# Shaping a nanobody against a DUF3601 domain-containing protein

A phenylalanine on a strand of the DUF3601 domain-containing protein is the landmark of this binding site. Around it the target offers an arginine on the same strand and a helical surface that mixes isoleucines with charged and polar side chains.

Target sequence: MWEMITREFNGRHYHIEFLREYSTYDRHIDGAWIAILKIKRNKEIVFHYEYGKITDRMDDFDKIIYQEIVDTYNKL

Starting nanobody sequence: ELQLVESGGGLVQAGGSLTVSCAASGFTFSRNNFGWSRQAPGKERELVAFIMSNGITFYEDTVKGRFTISRDNAKNTLYLQMNSLKPEDTAMYYCARISVGNNGSNYWGQGTQVTVSG

The predicted pose of the binder on its target:
């Protein structure tokens, strides 16, 4: 299931898209449910995970958004 | 009912250290995320440190390595240890309960002044 959400944090605007699949898999984030995660700050992609391939340009405050998404959605 | 009270601010020489504290009440402290923000005169408030309920910490780039945020869940108290202080760290420092998800209401204390001379 694909989801698109937004977050506002520390004066920053985030667009987040992620795919959760119906089973766990080794190439999901932490071997759990999220197969694909894309985080944009404003119009710039700062994080892209896709079946184990990672592009990571996040600063510490972007990582707060990442951690909240994983804590909330990387489970059934 | 919800209260955040900062303390421990003061005057310190450049290169010195200072710890500010924040007492929280009216919250389930251990289930909440907290941060320290600062505001110098004529400038926007900026978040400098953040700690999640699970203890993971995050820092603004200009303070990383010098500042340490911590929490004591038994005492409902948040701390900011500031080392290697610079004149540009001079600001009012605010404790905040910060929501990251869909509930965007933040709660702020009254602030404590930190002044770095030299």

Numbering runs sequentially along each chain and follows no antibody scheme. The structures and binding effects described here are computed predictions, not experimental observations.

At the start, binder residues Leu47, Phe50, Ile98 and Val100 gather around target Phe9. The binder's CDR2 loop, including Met52, Ile56 and Phe58, lies along the target helix, and framework Lys64 forms a salt bridge with target Asp60. Each variant is built on the running best and compared with it.

## 1. G101L + N103P

In the binder's CDR3, Gly101 only brushes target Arg7 and Glu68, and Asn103 has no lasting contact. Predicted binding is improved, and this variant becomes the running best.

Leu101 rests against target Glu68, Ile69 and Thr72, and Pro103 meets Arg7. The backbones of binder residues 100 and 101 now hydrogen-bond to Arg7 and Glu68, although binder Phe50 and Ile98 ease away from Phe9. Added nonpolar surface and a stiffer loop probably help, but neither replacement can be credited alone.

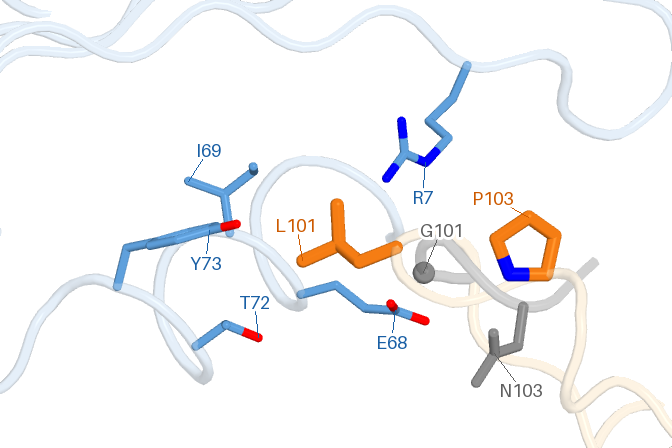
G101L + N103P, with old side chains in gray, new ones in orange, and target Arg7, Glu68, Ile69, Thr72 and Tyr73 in blue. Here and below, any dashes link polar atoms that lie close in one sampled model; a bond that most other predictions lack is treated as absent in the text.

## 2. V100Y

Binder Val100 sits among target Arg7, Phe9, Ile65 and Glu68, where strand meets helix. Tyrosine is strongly disfavored by the calculation, so valine stays. No reliable bound arrangement emerges, leaving no contacts to interpret. The ring may simply be too large for the space.

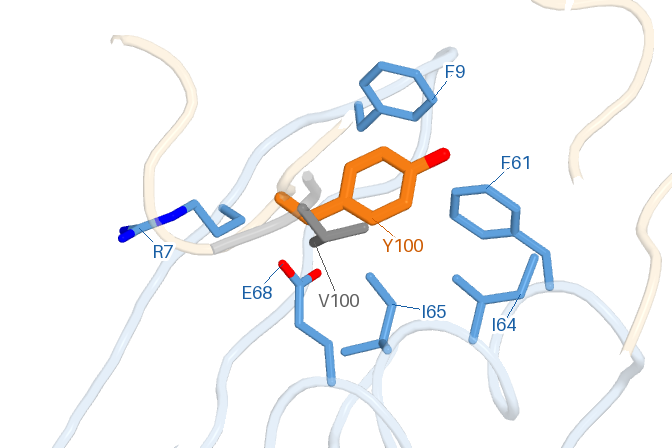
V100Y among target Arg7, Phe9, Ile64, Ile65 and Glu68.

## 3. Y59R + V100I

The backbone of binder Tyr59 hydrogen-bonds to target Asp60, while Val100 lies against target Phe9 and Ile65. The pair is expected to reduce affinity and is not kept.

Arg59 has no persistent target contact. Ile100 keeps the backbone bonds and reaches target Ile64, but no longer packs against Arg7 or Glu68. Either the missing Asp60 bond or the altered fit could be responsible.

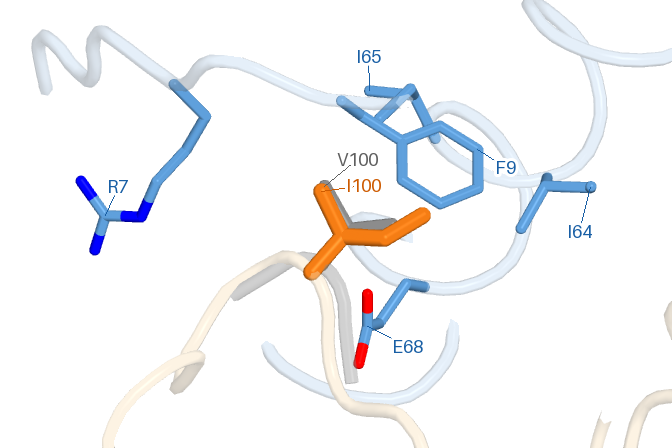
V100I with target Arg7, Phe9, Ile64, Ile65 and Glu68.

## 4. N54S

Asn54, in the binder's CDR2, makes no sustained contact with the target. Serine brings a predicted gain and joins the running best. It does not engage the target either, so the contacts leave the improvement unexplained. An effect on the loop's preferred shape is one possibility.

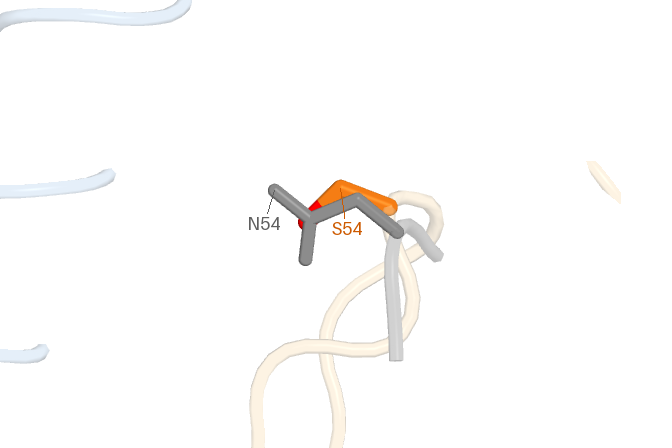
N54S, with no target residue near enough to be drawn.

## 5. N33Y

Binder Asn33, in CDR1, grazes target Glu68. Predicted binding is essentially unchanged, and asparagine is retained.

Tyr33 leans on Glu68 and hydrogen-bonds to target Asp71. Binder Ser99 gains a bond to Glu68 and Leu101 reaches target Ile5, while Val100 loses its packing against Glu68. These changes may offset one another; a longer set of contacts need not mean a better design.

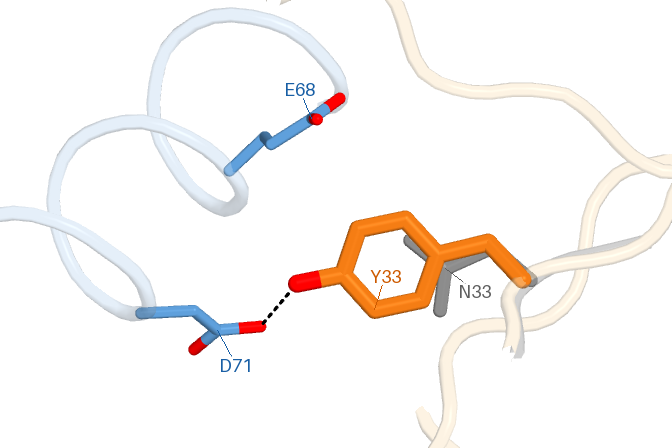
N33Y beside target Glu68 and Asp71.

## 6. P103F

Binder Pro103 lies against target Arg7. Phenylalanine produces a large predicted loss and is dropped.

Phe103 still touches Arg7, and binder Asn33 even gains a hydrogen bond to target Glu68, so the contacts do not account for the result. Proline's ring restricts the backbone, and that restraint may hold CDR3 in a useful shape.

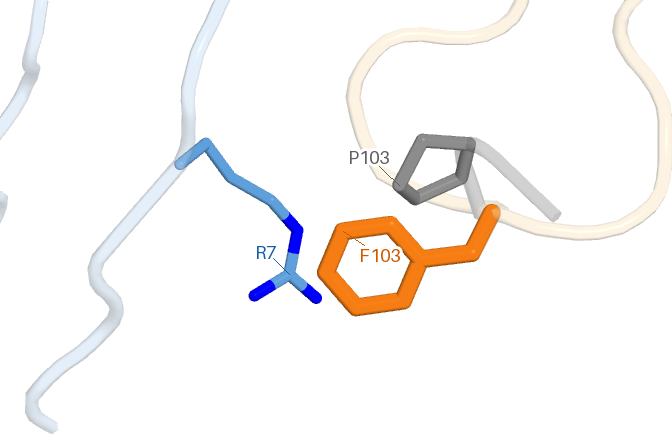
P103F next to target Arg7.

## 7. F58R

Binder Phe58 covers Asp60, Lys63 and Ile64 on the target helix. The calculation has no clear preference, and the running best stands.

Arg58 covers the same residues, presumably using the nonpolar stem of its side chain. Its positive charge comes close to that of Lys63, a repulsion that nearby Asp60 might balance. An aromatic ring appears dispensable here.

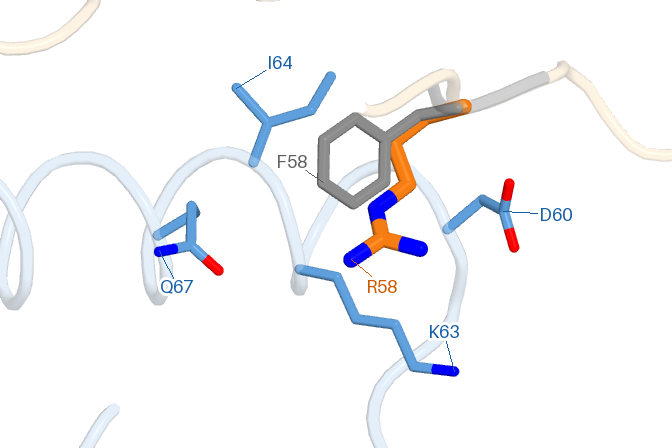
F58R with target Asp60, Lys63, Ile64 and Gln67.

## 8. F50Y

In the running best, binder Phe50 contacts target Ile64. Adding a hydroxyl leaves predicted binding about level, and the replacement is not adopted.

Tyr50 preserves that contact and hydrogen-bonds to target Glu68. Polar groups must give up bonds to water in order to pair, which may explain why the new bond earns so little.

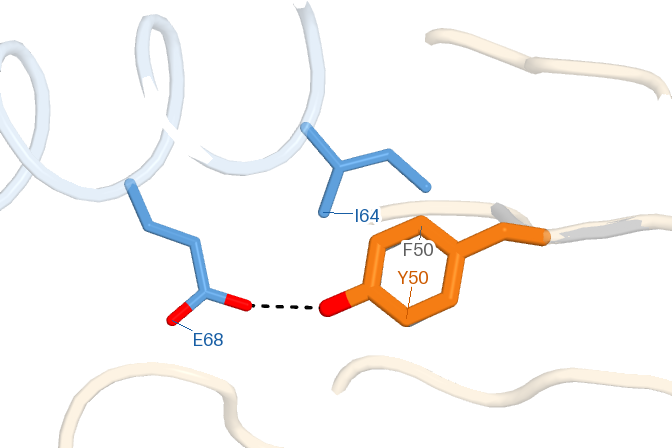
F50Y near target Ile64 and Glu68.

## 9. M52Y

Binder Met52 lies across target Gln67 and Glu68. Predicted binding is sharply reduced, and methionine remains.

Tyr52 packs against these residues and target Ile64, and hydrogen-bonds to the backbone of Ile64 and Glu68. Elsewhere, binder Ile56 leaves Gln67, Lys64 stops packing against target Asp60, and Leu47 loses a backbone bond to target Asn10. The rigid ring probably makes room for itself at the expense of the wider interface, whereas methionine can bend to fit.

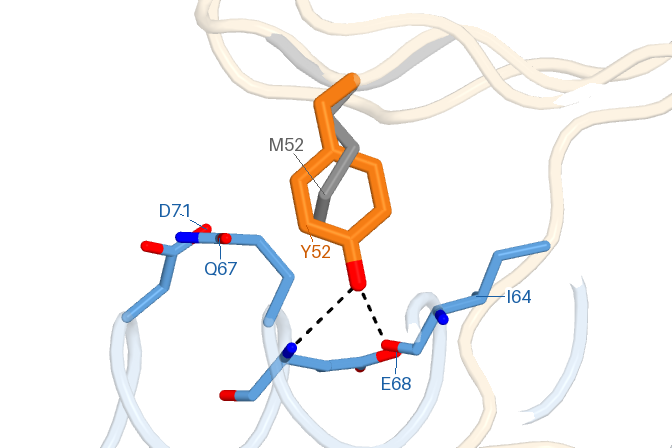
M52Y alongside target Ile64, Gln67, Glu68 and Asp71.

## 10. L101Y

Binder Leu101 nestles against target Glu68, Ile69 and Thr72, with backbone bonds to Arg7 and Glu68. Tyrosine is expected to reduce affinity greatly and is set aside.

Tyr101 hydrogen-bonds to Thr72 and the Glu68 backbone, but gives up Ile69 and its own backbone bonds. Neighboring Val100 also loses its bond to Arg7 and its contact with target Ile65. The longer, polar-tipped side chain seems to unseat this part of CDR3.

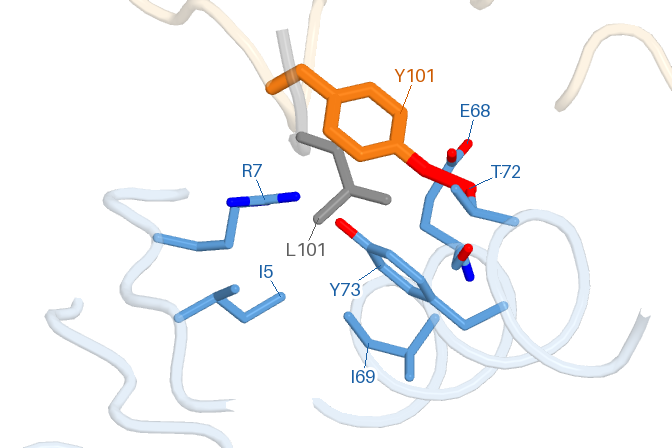
L101Y amid target Ile5, Arg7, Glu68, Ile69, Thr72 and Tyr73.

## 11. S99K

Binder Ser99 makes only glancing contact with target Glu68. The calculation disfavors lysine, so serine is kept.

Despite its opposite charge, Lys99 forms no salt bridge with Glu68. Binder Asn33 gains a bond to that glutamate, but Val100 loses hold of target Arg7 and Ile56 of target Gln67. The long side chain may disturb its neighbors without finding a partner.

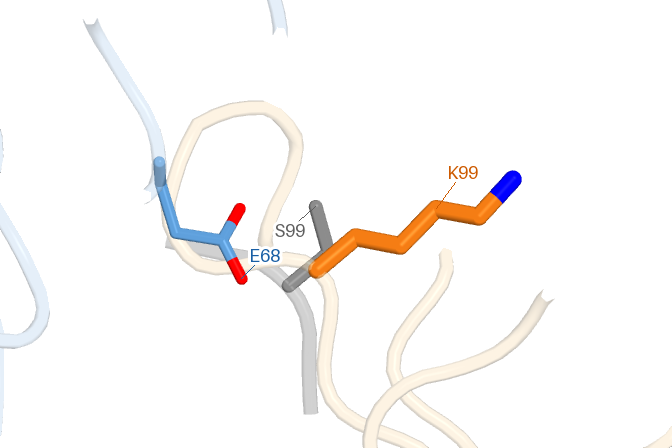
S99K and target Glu68.

## 12. V100Y

This replacement recurs with Ser54 now in the binder, and Val100 again starts among target Arg7, Phe9, Ile65 and Glu68. The predicted loss is once more large, and the variant is discarded. As before, the binder cannot be placed with confidence, consistent with a size problem that a change in CDR2 does not relieve.

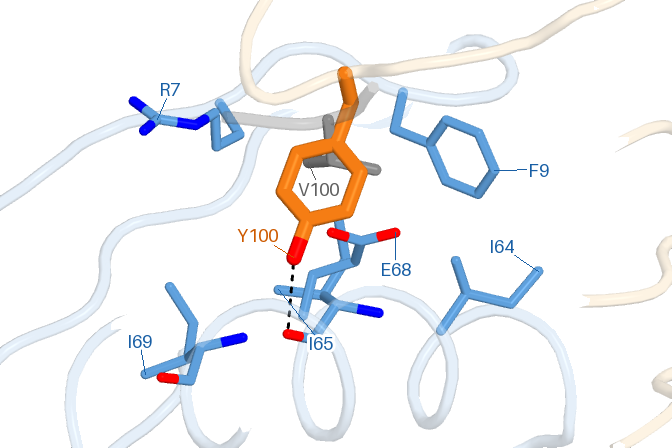
V100Y with target Arg7, Phe9, Ile64, Ile65, Glu68 and Ile69.

## 13. V100A + P103S

Binder Val100 and Pro103 both touch target Arg7, and the valine also meets Phe9, Ile65 and Glu68. Predicted binding is reduced, so neither replacement goes forward.

Ala100 retains only the Phe9 contact and the backbone bond to Glu68. Ser103 has no stable contact, and binder Leu101 slips off target Thr72. An underfilled space and a looser loop are both plausible causes, which this variant cannot separate.

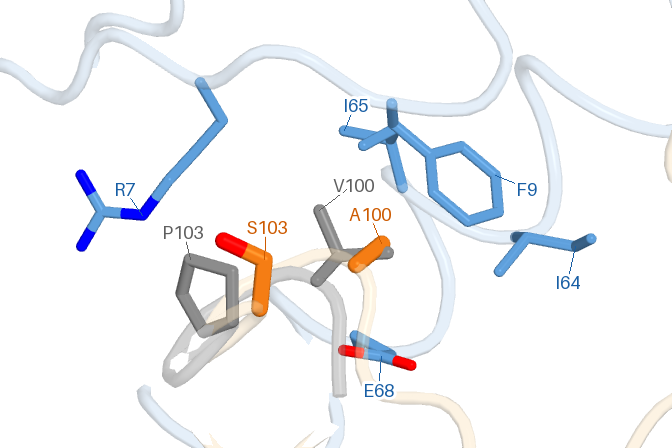
V100A + P103S near target Arg7, Phe9, Ile64, Ile65 and Glu68.

## 14. F58W + L101I

Binder Phe58 contacts target Asp60, Lys63 and Ile64, while Leu101 contacts Glu68, Ile69 and Thr72 farther along the helix. The combination is disfavored by the calculation and is not kept.

Trp58 trades Lys63 for target Phe61. Ile101 preserves the leucine's packing partners but loses the backbone bond to Glu68. Binder Leu47 and Tyr59 lose their backbone bonds too, although other contacts appear. The larger ring, isoleucine's branch next to the backbone, or both may be to blame.

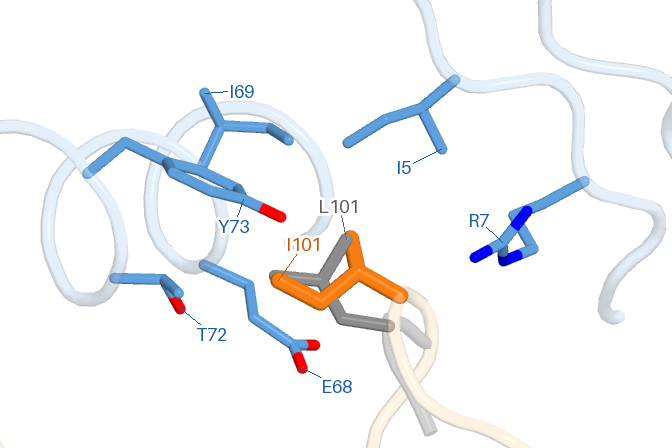
L101I with target Ile5, Arg7, Glu68, Ile69, Thr72 and Tyr73.

## 15. V100I

Binder Val100, bordered by target Arg7, Phe9, Ile65 and Glu68, now changes to isoleucine alone. This is expected to reduce affinity, and valine stays.

Ile100 keeps the backbone bonds but exchanges packing against Glu68 for target Ile64. Even one extra carbon appears to spoil the fit. The predicted loss in variant 3 therefore need not come from Y59R.

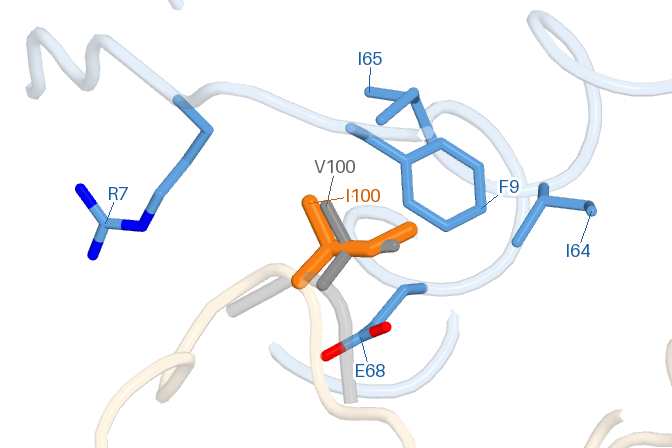
V100I surrounded by target Arg7, Phe9, Ile64, Ile65 and Glu68.

## 16. V100W

The same binder valine, whose backbone bonds to target Arg7 and Glu68, becomes tryptophan. A large predicted loss follows, leaving the running best as it is.

Trp100 touches target Phe9, Ile65 and Glu68 but loses Arg7, and the whole binder shifts. Binder Leu47 gives up its bond to target Asn10 and its contact with Phe61. As with tyrosine, the ring probably exceeds the available room.

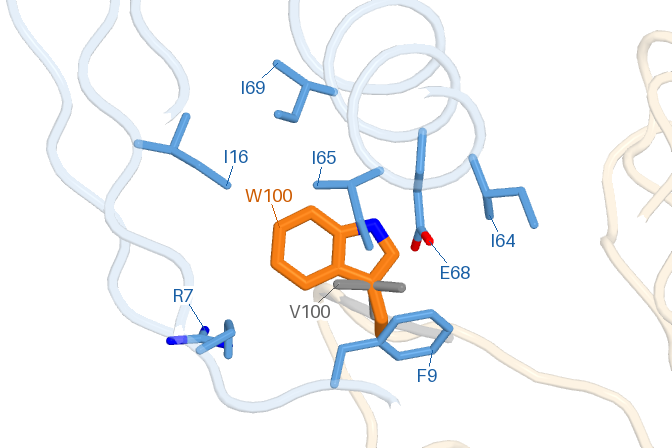
V100W among target Arg7, Phe9, Ile16, Ile65, Glu68 and Ile69.

## 17. I98L

Binder Ile98 now only skims target Phe9 and Glu68. Leucine is favored by the calculation and enters the running best.

Leu98 has just a faint contact with Glu68, while binder Leu47 gains packing against target Asn10. Direct contacts explain little here. Moving the side-chain branch away from the backbone may let the base of CDR3 settle more comfortably.

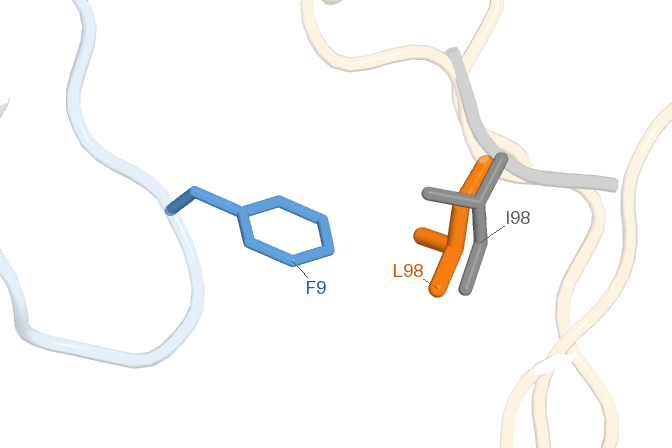
I98L beside target Phe9.

## 18. P103G

Binder Pro103, resting on target Arg7, is replaced by glycine. Predicted binding is greatly reduced, and proline is retained.

Gly103 makes no lasting contact, and binder Leu47 no longer packs against target Asn10. Since both phenylalanine and glycine fare badly here, proline's backbone restraint is a likelier explanation than side-chain size.

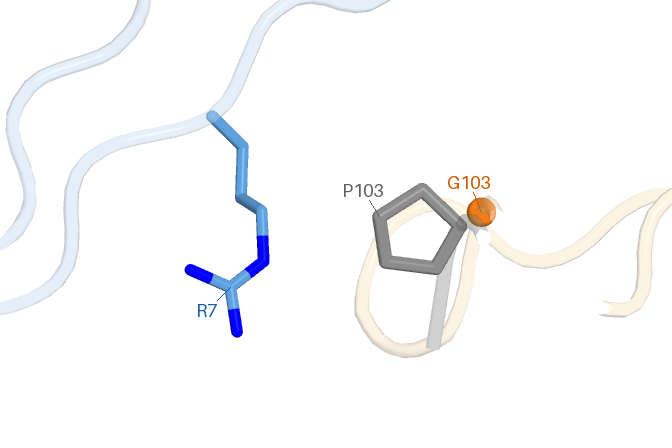
P103G with target Arg7.

## 19. F50Y

With Leu98 in place, binder Phe50 touches target Phe9 as well as Ile64. Predicted binding is again about unchanged, so phenylalanine stays. Tyr50 keeps these contacts and adds a hydrogen bond to target Glu68, whose benefit may once more be spent on displacing water.

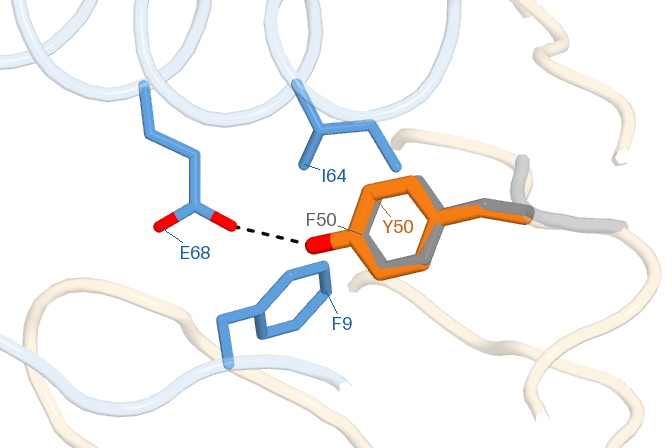
F50Y near target Phe9, Ile64 and Glu68.

## The resulting design

The best design overall carries N54S + I98L + G101L + N103P. It is strongly favored over the start by the calculation, although confidence in its modelled interface is only moderate.

Final nanobody sequence: ELQLVESGGGLVQAGGSLTVSCAASGFTFSRNNFGWSRQAPGKERELVAFIMSSGITFYEDTVKGRFTISRDNAKNTLYLQMNSLKPEDTAMYYCARLSVLNPGSNYWGQGTQVTVSG

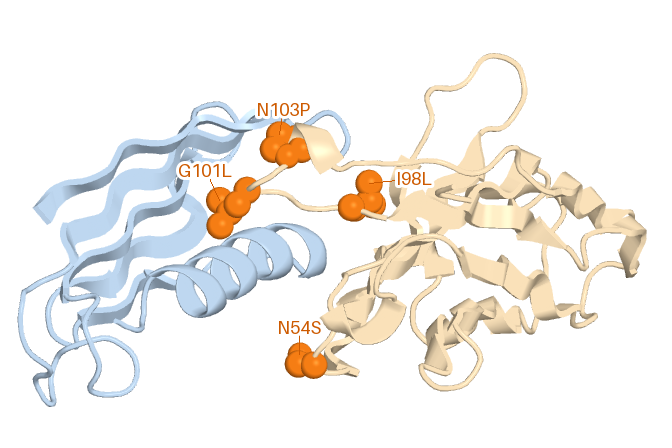
The whole final complex, with the target in pale blue, the binder in pale orange, and side chains that differ from the start as orange spheres.

## What this target wants from a binder

The predictions favor a closely fitted CDR3 whose backbone hydrogen-bonds to target Arg7 and Glu68. Binder position 100 does best with a small, branched valine against target Phe9 and Ile65. Position 101 suits leucine, reaching target Ile5, Ile69 and Thr72, and position 103 suits proline beside Arg7. Binder Ser54 and Leu98 are also preferred, apparently for indirect reasons.

CDR2 and the framework carry the remaining interface. Binder Leu47 and Phe50 meet target Phe9, flexible Met52 and Ile56 lie against target Gln67, and Tyr59 and Lys64 hold target Asp60. There is some latitude here, since binder position 50 accepts phenylalanine or tyrosine, and position 58 phenylalanine or arginine.

The predictions argue against aromatic bulk at binder positions 52, 100, 101 and 103, and against isoleucine at 100, glycine at 103 and lysine at 99. Extra side-chain hydrogen bonds to target Glu68 or Asp71 come with no predicted gain in these variants. What the calculation favors is a snug nonpolar fit that leaves the backbone hydrogen bonds intact.